Side-chain changes in a minibinder against a bdelloid metalloendopeptidase

The target, a metalloendopeptidase from Bdelloidea or one domain of it, had this sequence: MHSYIIFFLACYSAVYGGPVNLFMNVTINDRPDLVIVEGDIAFDAGSTAPQLIPLKNAYIVSSKWTGGVLPYLIEQSQFTAAQITTITNAMRKIEQQTNNCIRFVGRTTQPTWVRIYAGTGCWSYMGRTKTSGAQDLSLQKSGCVTQNIVIHELLHAVGFAHEQTRPDRDQHVTVNYNNIEAGKESNFQRYLTSEVNTFSKAYDIASIMHYKWNAFSKNGLATITPKGNVSQSVMGSSVQMTNLDIEKVKAYYGCT

The starting binder, 64 residues long, had this one: QSYLKSEFFQKLAAAINYRFKQRLKQIKKDNKGSSKEVLEKKMKKLAKEYEKVYKNVVKRFEQL

A model of the two together, with the target as the first chain:
Amino acid sequence: MHSYIIFFLACYSAVYGGPVNLFMNVTINDRPDLVIVEGDIAFDAGSTAPQLIPLKNAYIVSSKWTGGVLPYLIEQSQFTAAQITTITNAMRKIEQQTNNCIRFVGRTTQPTWVRIYAGTGCWSYMGRTKTSGAQDLSLQKSGCVTQNIVIHELLHAVGFAHEQTRPDRDQHVTVNYNNIEAGKESNFQRYLTSEVNTFSKAYDIASIMHYKWNAFSKNGLATITPKGNVSQSVMGSSVQMTNLDIEKVKAYYGCT
Amino acid sequence: QSYLKSEFFQKLAAAINYRFKQRLKQIKKDNKGSSKEVLEKKMKKLAKEYEKVYKNVVKRFEQL
Repeated sequence: MHSYIIFFLACYSAVYGGPVNLFMNVTINDRPDLVIVEGDIAFDAGSTAPQLIPLKNAYIVSSKWTGGVLPYLIEQSQFTAAQITTITNAMRKIEQQTNNCIRFVGRTTQPTWVRIYAGTGCWSYMGRTKTSGAQDLSLQKSGCVTQNIVIHELLHAVGFAHEQTRPDRDQHVTVNYNNIEAGKESNFQRYLTSEVNTFSKAYDIASIMHYKWNAFSKNGLATITPKGNVSQSVMGSSVQMTNLDIEKVKAYYGCT
Repeated sequence: QSYLKSEFFQKLAAAINYRFKQRLKQIKKDNKGSSKEVLEKKMKKLAKEYEKVYKNVVKRFEQL
């Protein structure tokens, strides 16, 4: 019972109380087709190309970076020297923790790469999304250039979604929907077991990919509370990958 | 049709609608002193843009 086309059009009509002229000419800024899900995962809504989009049967985007190598380009003029060091140190930390299962190399001639720039907000595409050209990773100068956030966004680019969208999430945390900002509830929707690969690894409430306890809170109250004897402050507190994060990366890329 | 069962497609549809509503709110805020006619034109223009965005997402998922 869920025609999203019909719902979208009906929602517009209800707001404005009548038939809509569907074909008015509109000028959009350079990001009008960028859609953000789950707060920081980008999707190009204006592209009709069929390849390199998330498959419905994969929790982790099926398009991997060849050999675990992510070519990158940092827009250096948009960041301070200290911020560039933070970004590159985050890359070195991922390399070290994964025993070079994942490697970041400065782009030279590679046909596709991650372009790191000082945009609005912290966000990344999930996995390798193109066969040619740059895919953007945004690190807003104010607020996004810290080790934990940079590692988190880079792991989206590696191909990892958020931990709290796992099908088994409700065994480990409670989502308090009454505290979630209106229109953001779908960010907490679990994937189906047929849609994800957890690599048979345990739920990791301390994952660097886990939301904070107050993510999308409209009233300052917890939107996620842990079950059992675990402090809610553990969620979103990691400054590096956990052992389980490392194991999942190695399993996805086929590393020892 | 099969794309309607995808949880990822559902998240995208919800995000598109939320972004559209936020962009409408910003247009109203930015145009408080504008005539009703100017405001309505800008809102209709935005609605056509987001309908195109939604149709493109549907096309991508139909190609799976």

The site combined a stretch of target strands and loops, roughly Thr27 to Pro54, with a second patch between Glu181 and Glu195. The binder laid two helices across it. None of these binders was made or tested, so all structures and binding effects are predictions. Each variant carried one mutation in the working design, meaning the best design up to that point.

The first mutation, Asn56Trp, replaced a residue in the binder's second helix that only grazed the target loop from Ala45 to Thr48. Predicted binding was reduced. The variant could not be placed reliably on the target, perhaps because the bulky indole found too little room beside the loop.

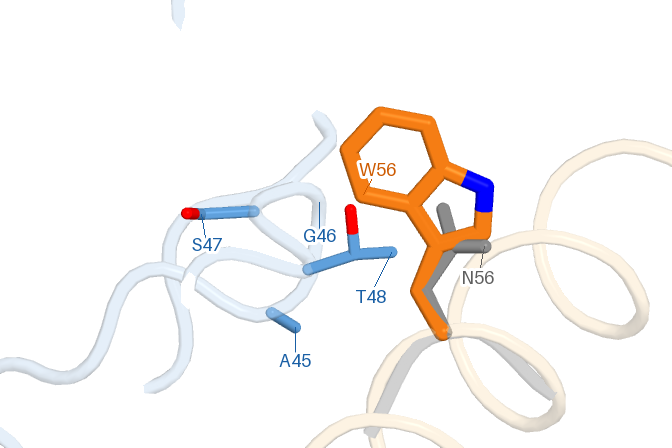
Asn56Trp beside target Ala45 to Thr48, with the old side chain gray, the new one orange and target residues blue. In every panel, a dashed line is a polar contact in that particular model; the text follows the consensus of the predictions, so the two can differ.

Arg19Gln altered the first helix, where arginine lay against target Pro32 and hydrogen-bonded to the backbone of Arg31, Pro32 and Leu34. This was a predicted gain, and the variant became the working design. Gln19 rested on target Thr27 and bonded to the backbone of Leu34 and Ile36. An amide both donates and accepts hydrogen bonds, which probably suited this strand. The binder also shifted, bringing its Glu49 and Tyr50 onto target Pro32 and letting its Asn56 bond to the backbone of target Ala45.

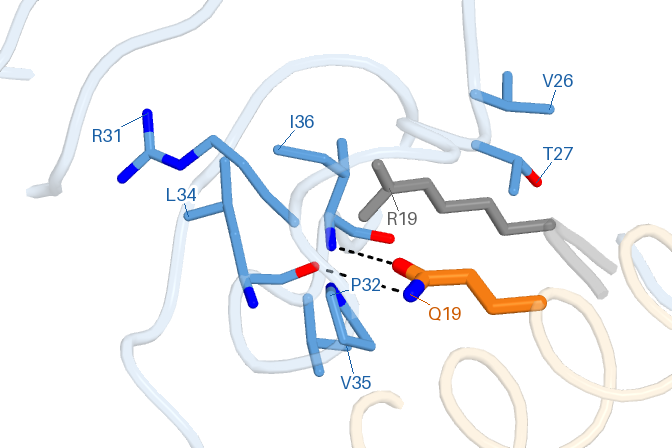
Arg19Gln with target Thr27, Arg31, Pro32, Leu34 and Ile36.

Asn56Ala removed the side chain that now bonded to target Ala45. Predicted binding was essentially unchanged, and Asn56 stayed. Alanine only brushed target Ala45 and Ser47, while binder Tyr3 picked up target Leu55 and binder Gln19 picked up Val35. Either the hydrogen bond was worth little or the new contacts offset its loss.

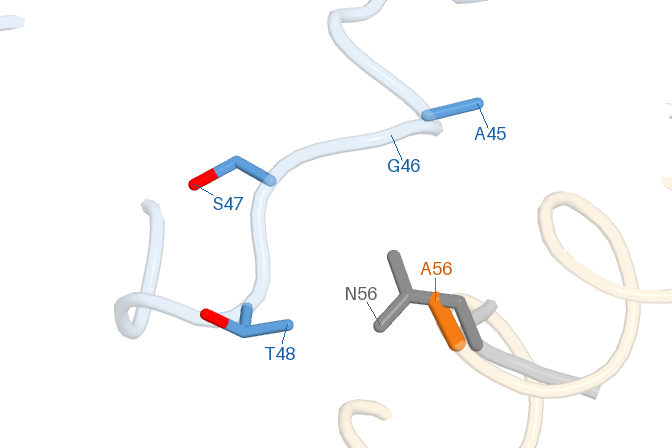
Asn56Ala beside target Ala45, Gly46, Ser47 and Thr48.

In Arg60Pro, the outgoing arginine had bonded to the backbone of target Ser47 and leaned on Thr48 and Gln51. The predicted loss was large, and no dependable bound arrangement emerged. Proline lacks the backbone hydrogen that a helix needs, so it probably distorted the second helix.

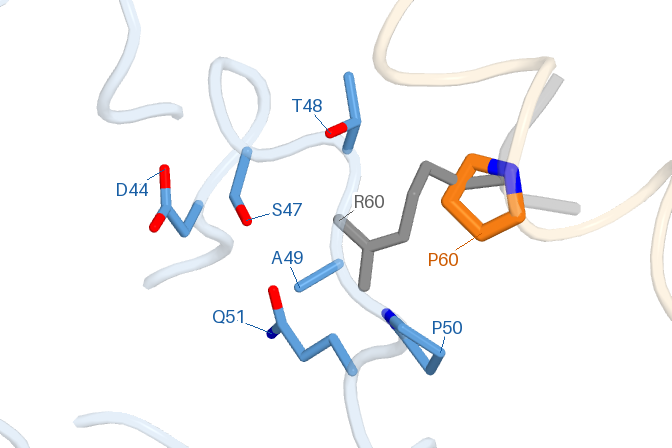
Arg60Pro near target Ser47, Thr48 and Gln51.

Arg60Gln replaced the same arginine, with its contacts to target Ser47, Thr48 and Gln51. Predicted affinity was higher, and the mutation was carried forward. Gln60 nestled against target Phe43, Thr48 and Ala49 and hydrogen-bonded to Gln51 and the backbone of Asp44 and Ser47. Binder Asn56, Val57 and Gln63 gained contacts too, suggesting that the shorter, helix-compatible side chain let the loop settle closer.

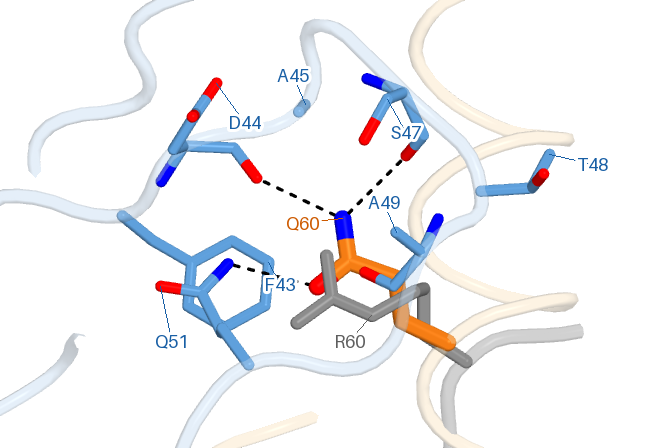
Arg60Gln among target Phe43, Asp44, Ser47, Thr48, Ala49 and Gln51.

Glu49Ile exchanged a second-helix glutamate that by now scarcely reached target Pro32. Predicted binding improved, so Ile49 joined the working design. It sat against Pro32, whose nonpolar ring plausibly preferred a hydrocarbon neighbor to a charge. Elsewhere, binder Gln19 gained a hydrogen bond to target Asn29, and binder Arg23 and Val53 met target Pro32 and Asp33, respectively.

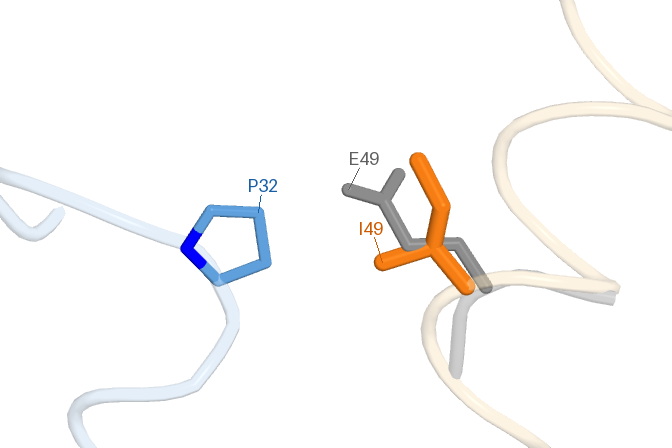
Glu49Ile next to target Pro32.

Gln19Tyr changed the glutamine that bonded to target Asn29 and the backbone of Leu34 and Ile36. Predicted affinity was far lower. The binder's placement was too uncertain to read new contacts, but tyrosine was probably too bulky and could not copy the amide's pairing with the strand.

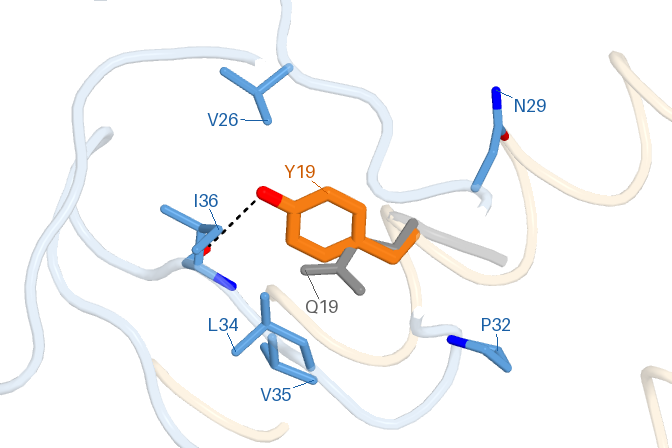
Gln19Tyr with target Asn29, Leu34 and Ile36.

Lys11Asn shortened a first-helix lysine that lay along target Val37, Glu38, Gln189 and Tyr191, formed a salt bridge with Glu38, and bonded to the backbone of Ser186, Asn187 and Gln189. A large predicted loss followed, with no trustworthy model of the complex. Asparagine presumably lacked the reach and charge to link the two parts of the site.

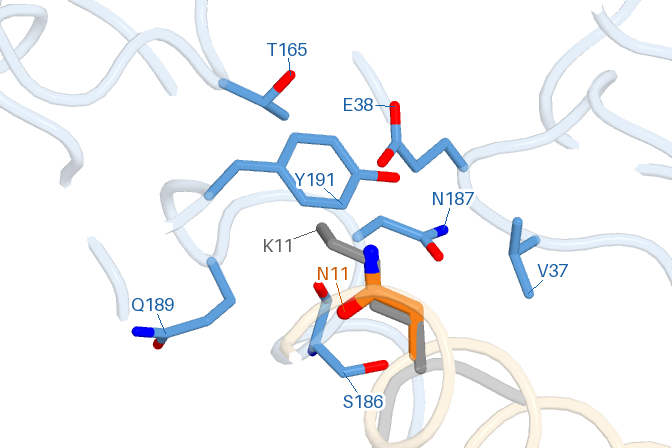
Lys11Asn among target Val37, Glu38, Ser186, Asn187, Gln189 and Tyr191.

Lys59Thr replaced a lysine resting on target Thr48. It made no appreciable difference to predicted binding and was not kept. Threonine still touched Thr48, although binder Asn56 no longer did. This contact apparently needed neither length nor charge.

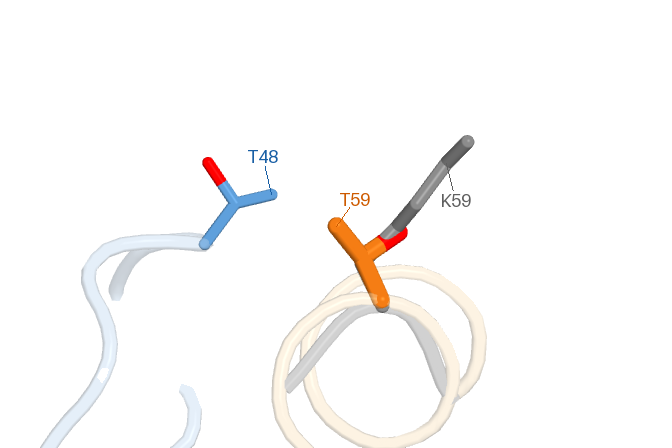
Lys59Thr next to target Thr48.

With Asn56Leu, the binder gave up an amide that bonded to the backbone of target Ala45 and by now also lay against Ser47 and Thr48. Predicted binding was sharply reduced. Leucine touched only Ala45, and the binder moved. New hydrogen bonds formed elsewhere, but binder Glu7, Gln19 and Arg23 lost contacts with target Glu195, Asn29 and Pro32, respectively. Since alanine had been tolerated in an earlier design and tryptophan had not, nonpolar bulk seemed a likelier cause than the missing amide.

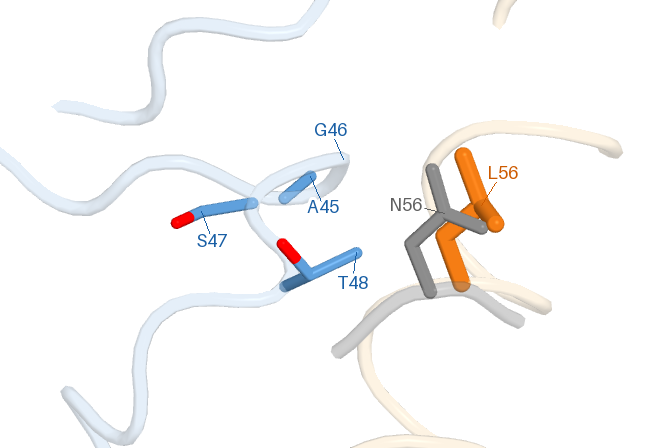
Asn56Leu beside the target loop from Ala45 to Thr48.

Tyr50Phe took the hydroxyl off a ring that sat against target Pro32. The result was a large predicted loss. Phenylalanine still met Pro32, but the binder shifted and its Gln19 lost hydrogen bonds to target Asn29 and Ile36. The hydroxyl had shown no bonding partner on the target, so the contacts did not explain why it mattered.

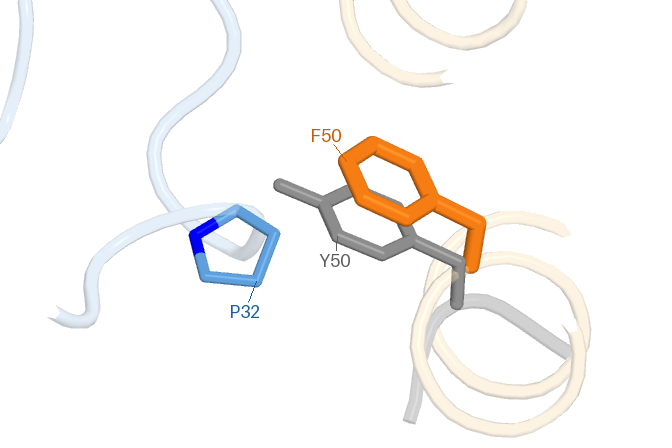
Tyr50Phe next to target Pro32.

Val53Lys put a long, charged side chain where valine had touched target Asp33. Predicted affinity was lower. Lysine bonded to the backbone of target Pro32 and reached Ala45, but made no salt bridge with Asp33. Binder Gln19 meanwhile lost its bonds to target Asn29, Leu34 and Ile36, which probably cost more than the lysine added.

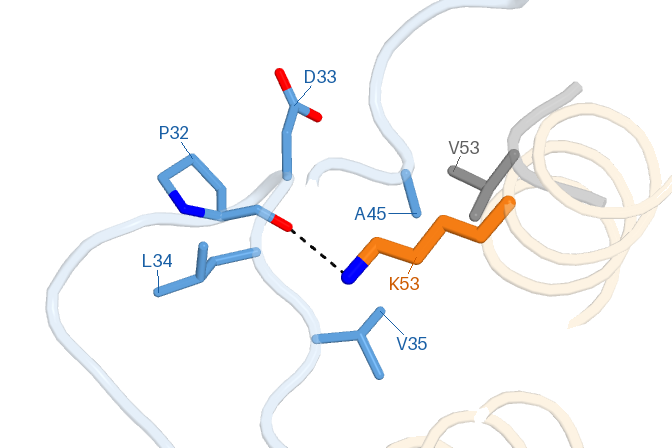
Val53Lys with target Pro32, Asp33, Leu34 and Ala45.

Lys11His substituted a ring for the lysine that bridged target Glu38 and the backbone of Ser186, Asn187 and Gln189. Predicted binding fell steeply. Histidine touched target Val37, Glu38 and Gln189 and hydrogen-bonded to Glu38 and Ser186, but the salt bridge, the other backbone bonds and the Tyr191 contact were gone, and the binder moved. As with asparagine, a shorter, largely neutral side chain seemed unable to do the lysine's job.

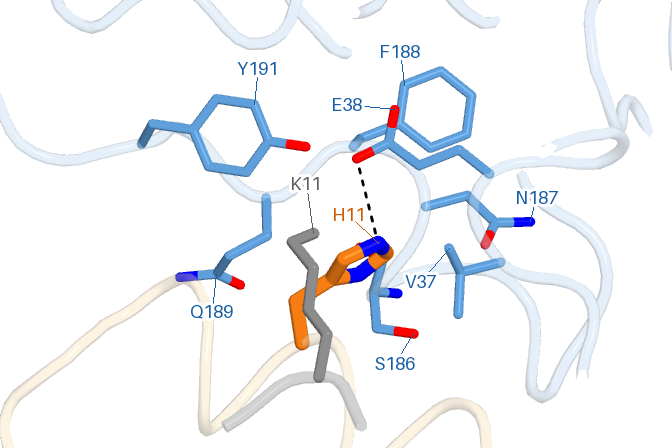
Lys11His among target Val37, Glu38, Ser186, Asn187, Gln189 and Tyr191.

Tyr50Val swapped the ring on target Pro32 for a small branched side chain. Predicted affinity was much lower. Valine made no consistent contact with the target, and the binder repositioned, gaining hydrogen bonds to target Gln189 and Ile28 while its Gln19 and Arg23 lost theirs to Asn29. Together with the phenylalanine result, this suggested that the whole tyrosine helped hold the binder in place.

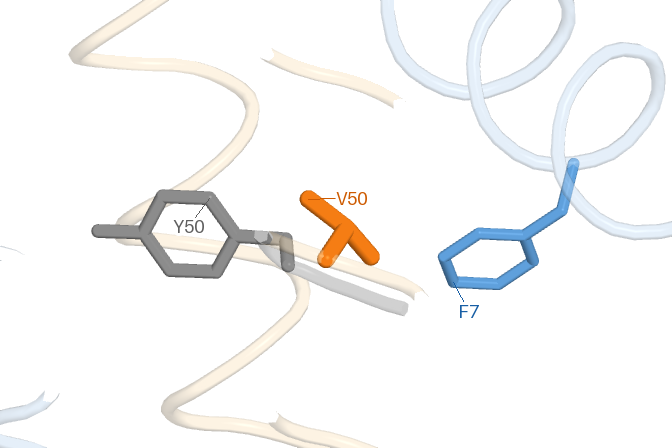
Tyr50Val, shown with target Phe7.

Arg23Tyr replaced a first-helix arginine that lay against target Ile28 and Pro32 and bonded to the backbone of Asn29. It brought a large predicted loss. Tyrosine touched target Thr27, Ile28 and Asn29 and bonded to both the backbone and side chain of Asn29, yet it left Pro32, and binder Gln19 lost its own bond to Asn29. The ring may have rearranged this loop at its neighbor's expense.

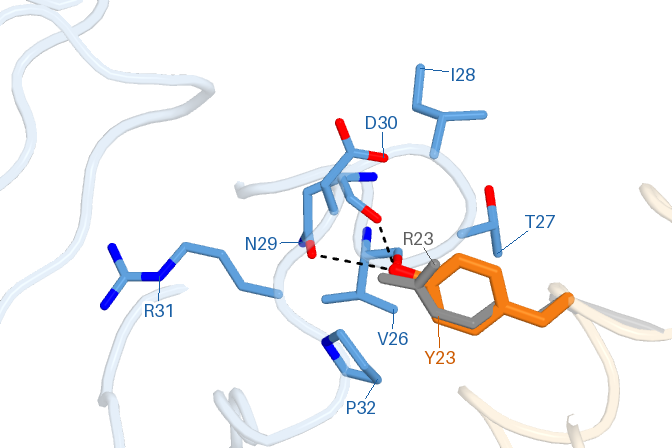
Arg23Tyr with target Thr27, Ile28, Asn29 and Pro32.

Tyr18His changed a tyrosine that hydrogen-bonded to target Glu181 and rested on Gly183 and Lys184. Predicted binding was reduced. Histidine stayed against Gly183 and Lys184 but lost the Glu181 bond, probably for lack of reach. Binder Glu7 also stopped leaning on target Glu195, and binder Gln19 lost its bond to target Asn29.

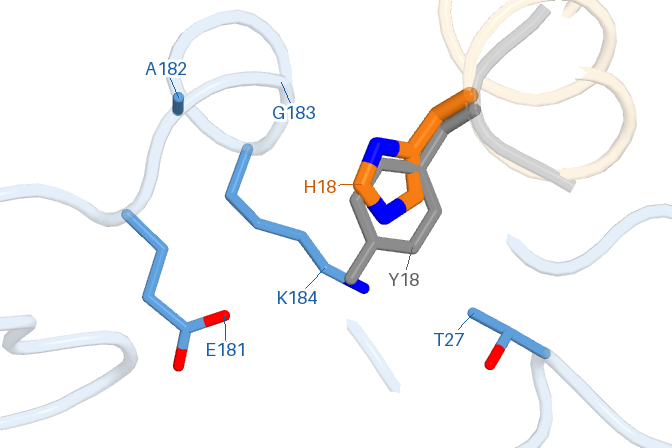
Tyr18His with target Glu181, Gly183 and Lys184.

The best design overall combined Arg19Gln, Glu49Ile and Arg60Gln. Its predicted binding was much improved over the start, and its interface was modelled with confidence.

Its sequence was: QSYLKSEFFQKLAAAINYQFKQRLKQIKKDNKGSSKEVLEKKMKKLAKIYEKVYKNVVKQFEQL

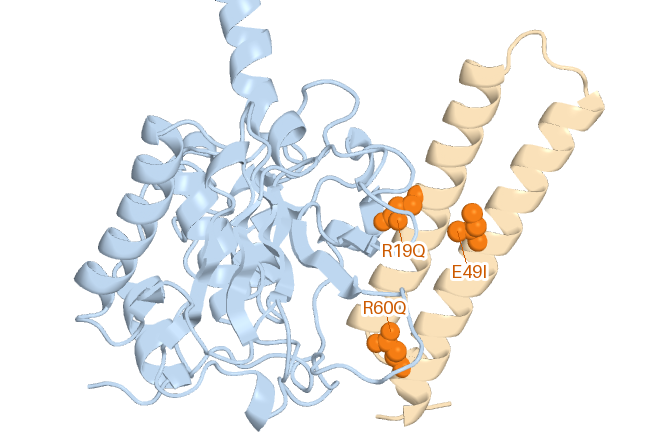
The final complex, with the target pale blue, the binder pale orange, and binder Gln19, Ile49 and Gln60 as orange spheres.

On the binder's first helix, the predictions favored a long, positive Lys11 between target Glu38 and the backbone around Ser186 to Gln189, an amide at 19 for the backbone of target Leu34 and Ile36, Tyr18 reaching target Glu181, and Arg23 along the target's Ile28 to Pro32 loop. Binder Phe8, Leu12 and Ile16 covered the nonpolar surface around target Val35, Val37 and Phe43, though they were never varied. On the second helix, the predictions favored nonpolar Ile49 and an intact Tyr50 against target Pro32, compact Val53, a small residue at 56, and glutamine at 60 for the backbone of target Asp44 and Ser47. Position 59 accepted either lysine or threonine.

The predictions argued against shortening Lys11 or Tyr18, trimming Tyr50, and placing tyrosine at 19 or 23, lysine at 53, nonpolar bulk at 56 or proline at 60. More broadly, they favored polar side chains sized to meet the target's exposed backbone, and new contacts that left the neighboring hydrogen bonds intact.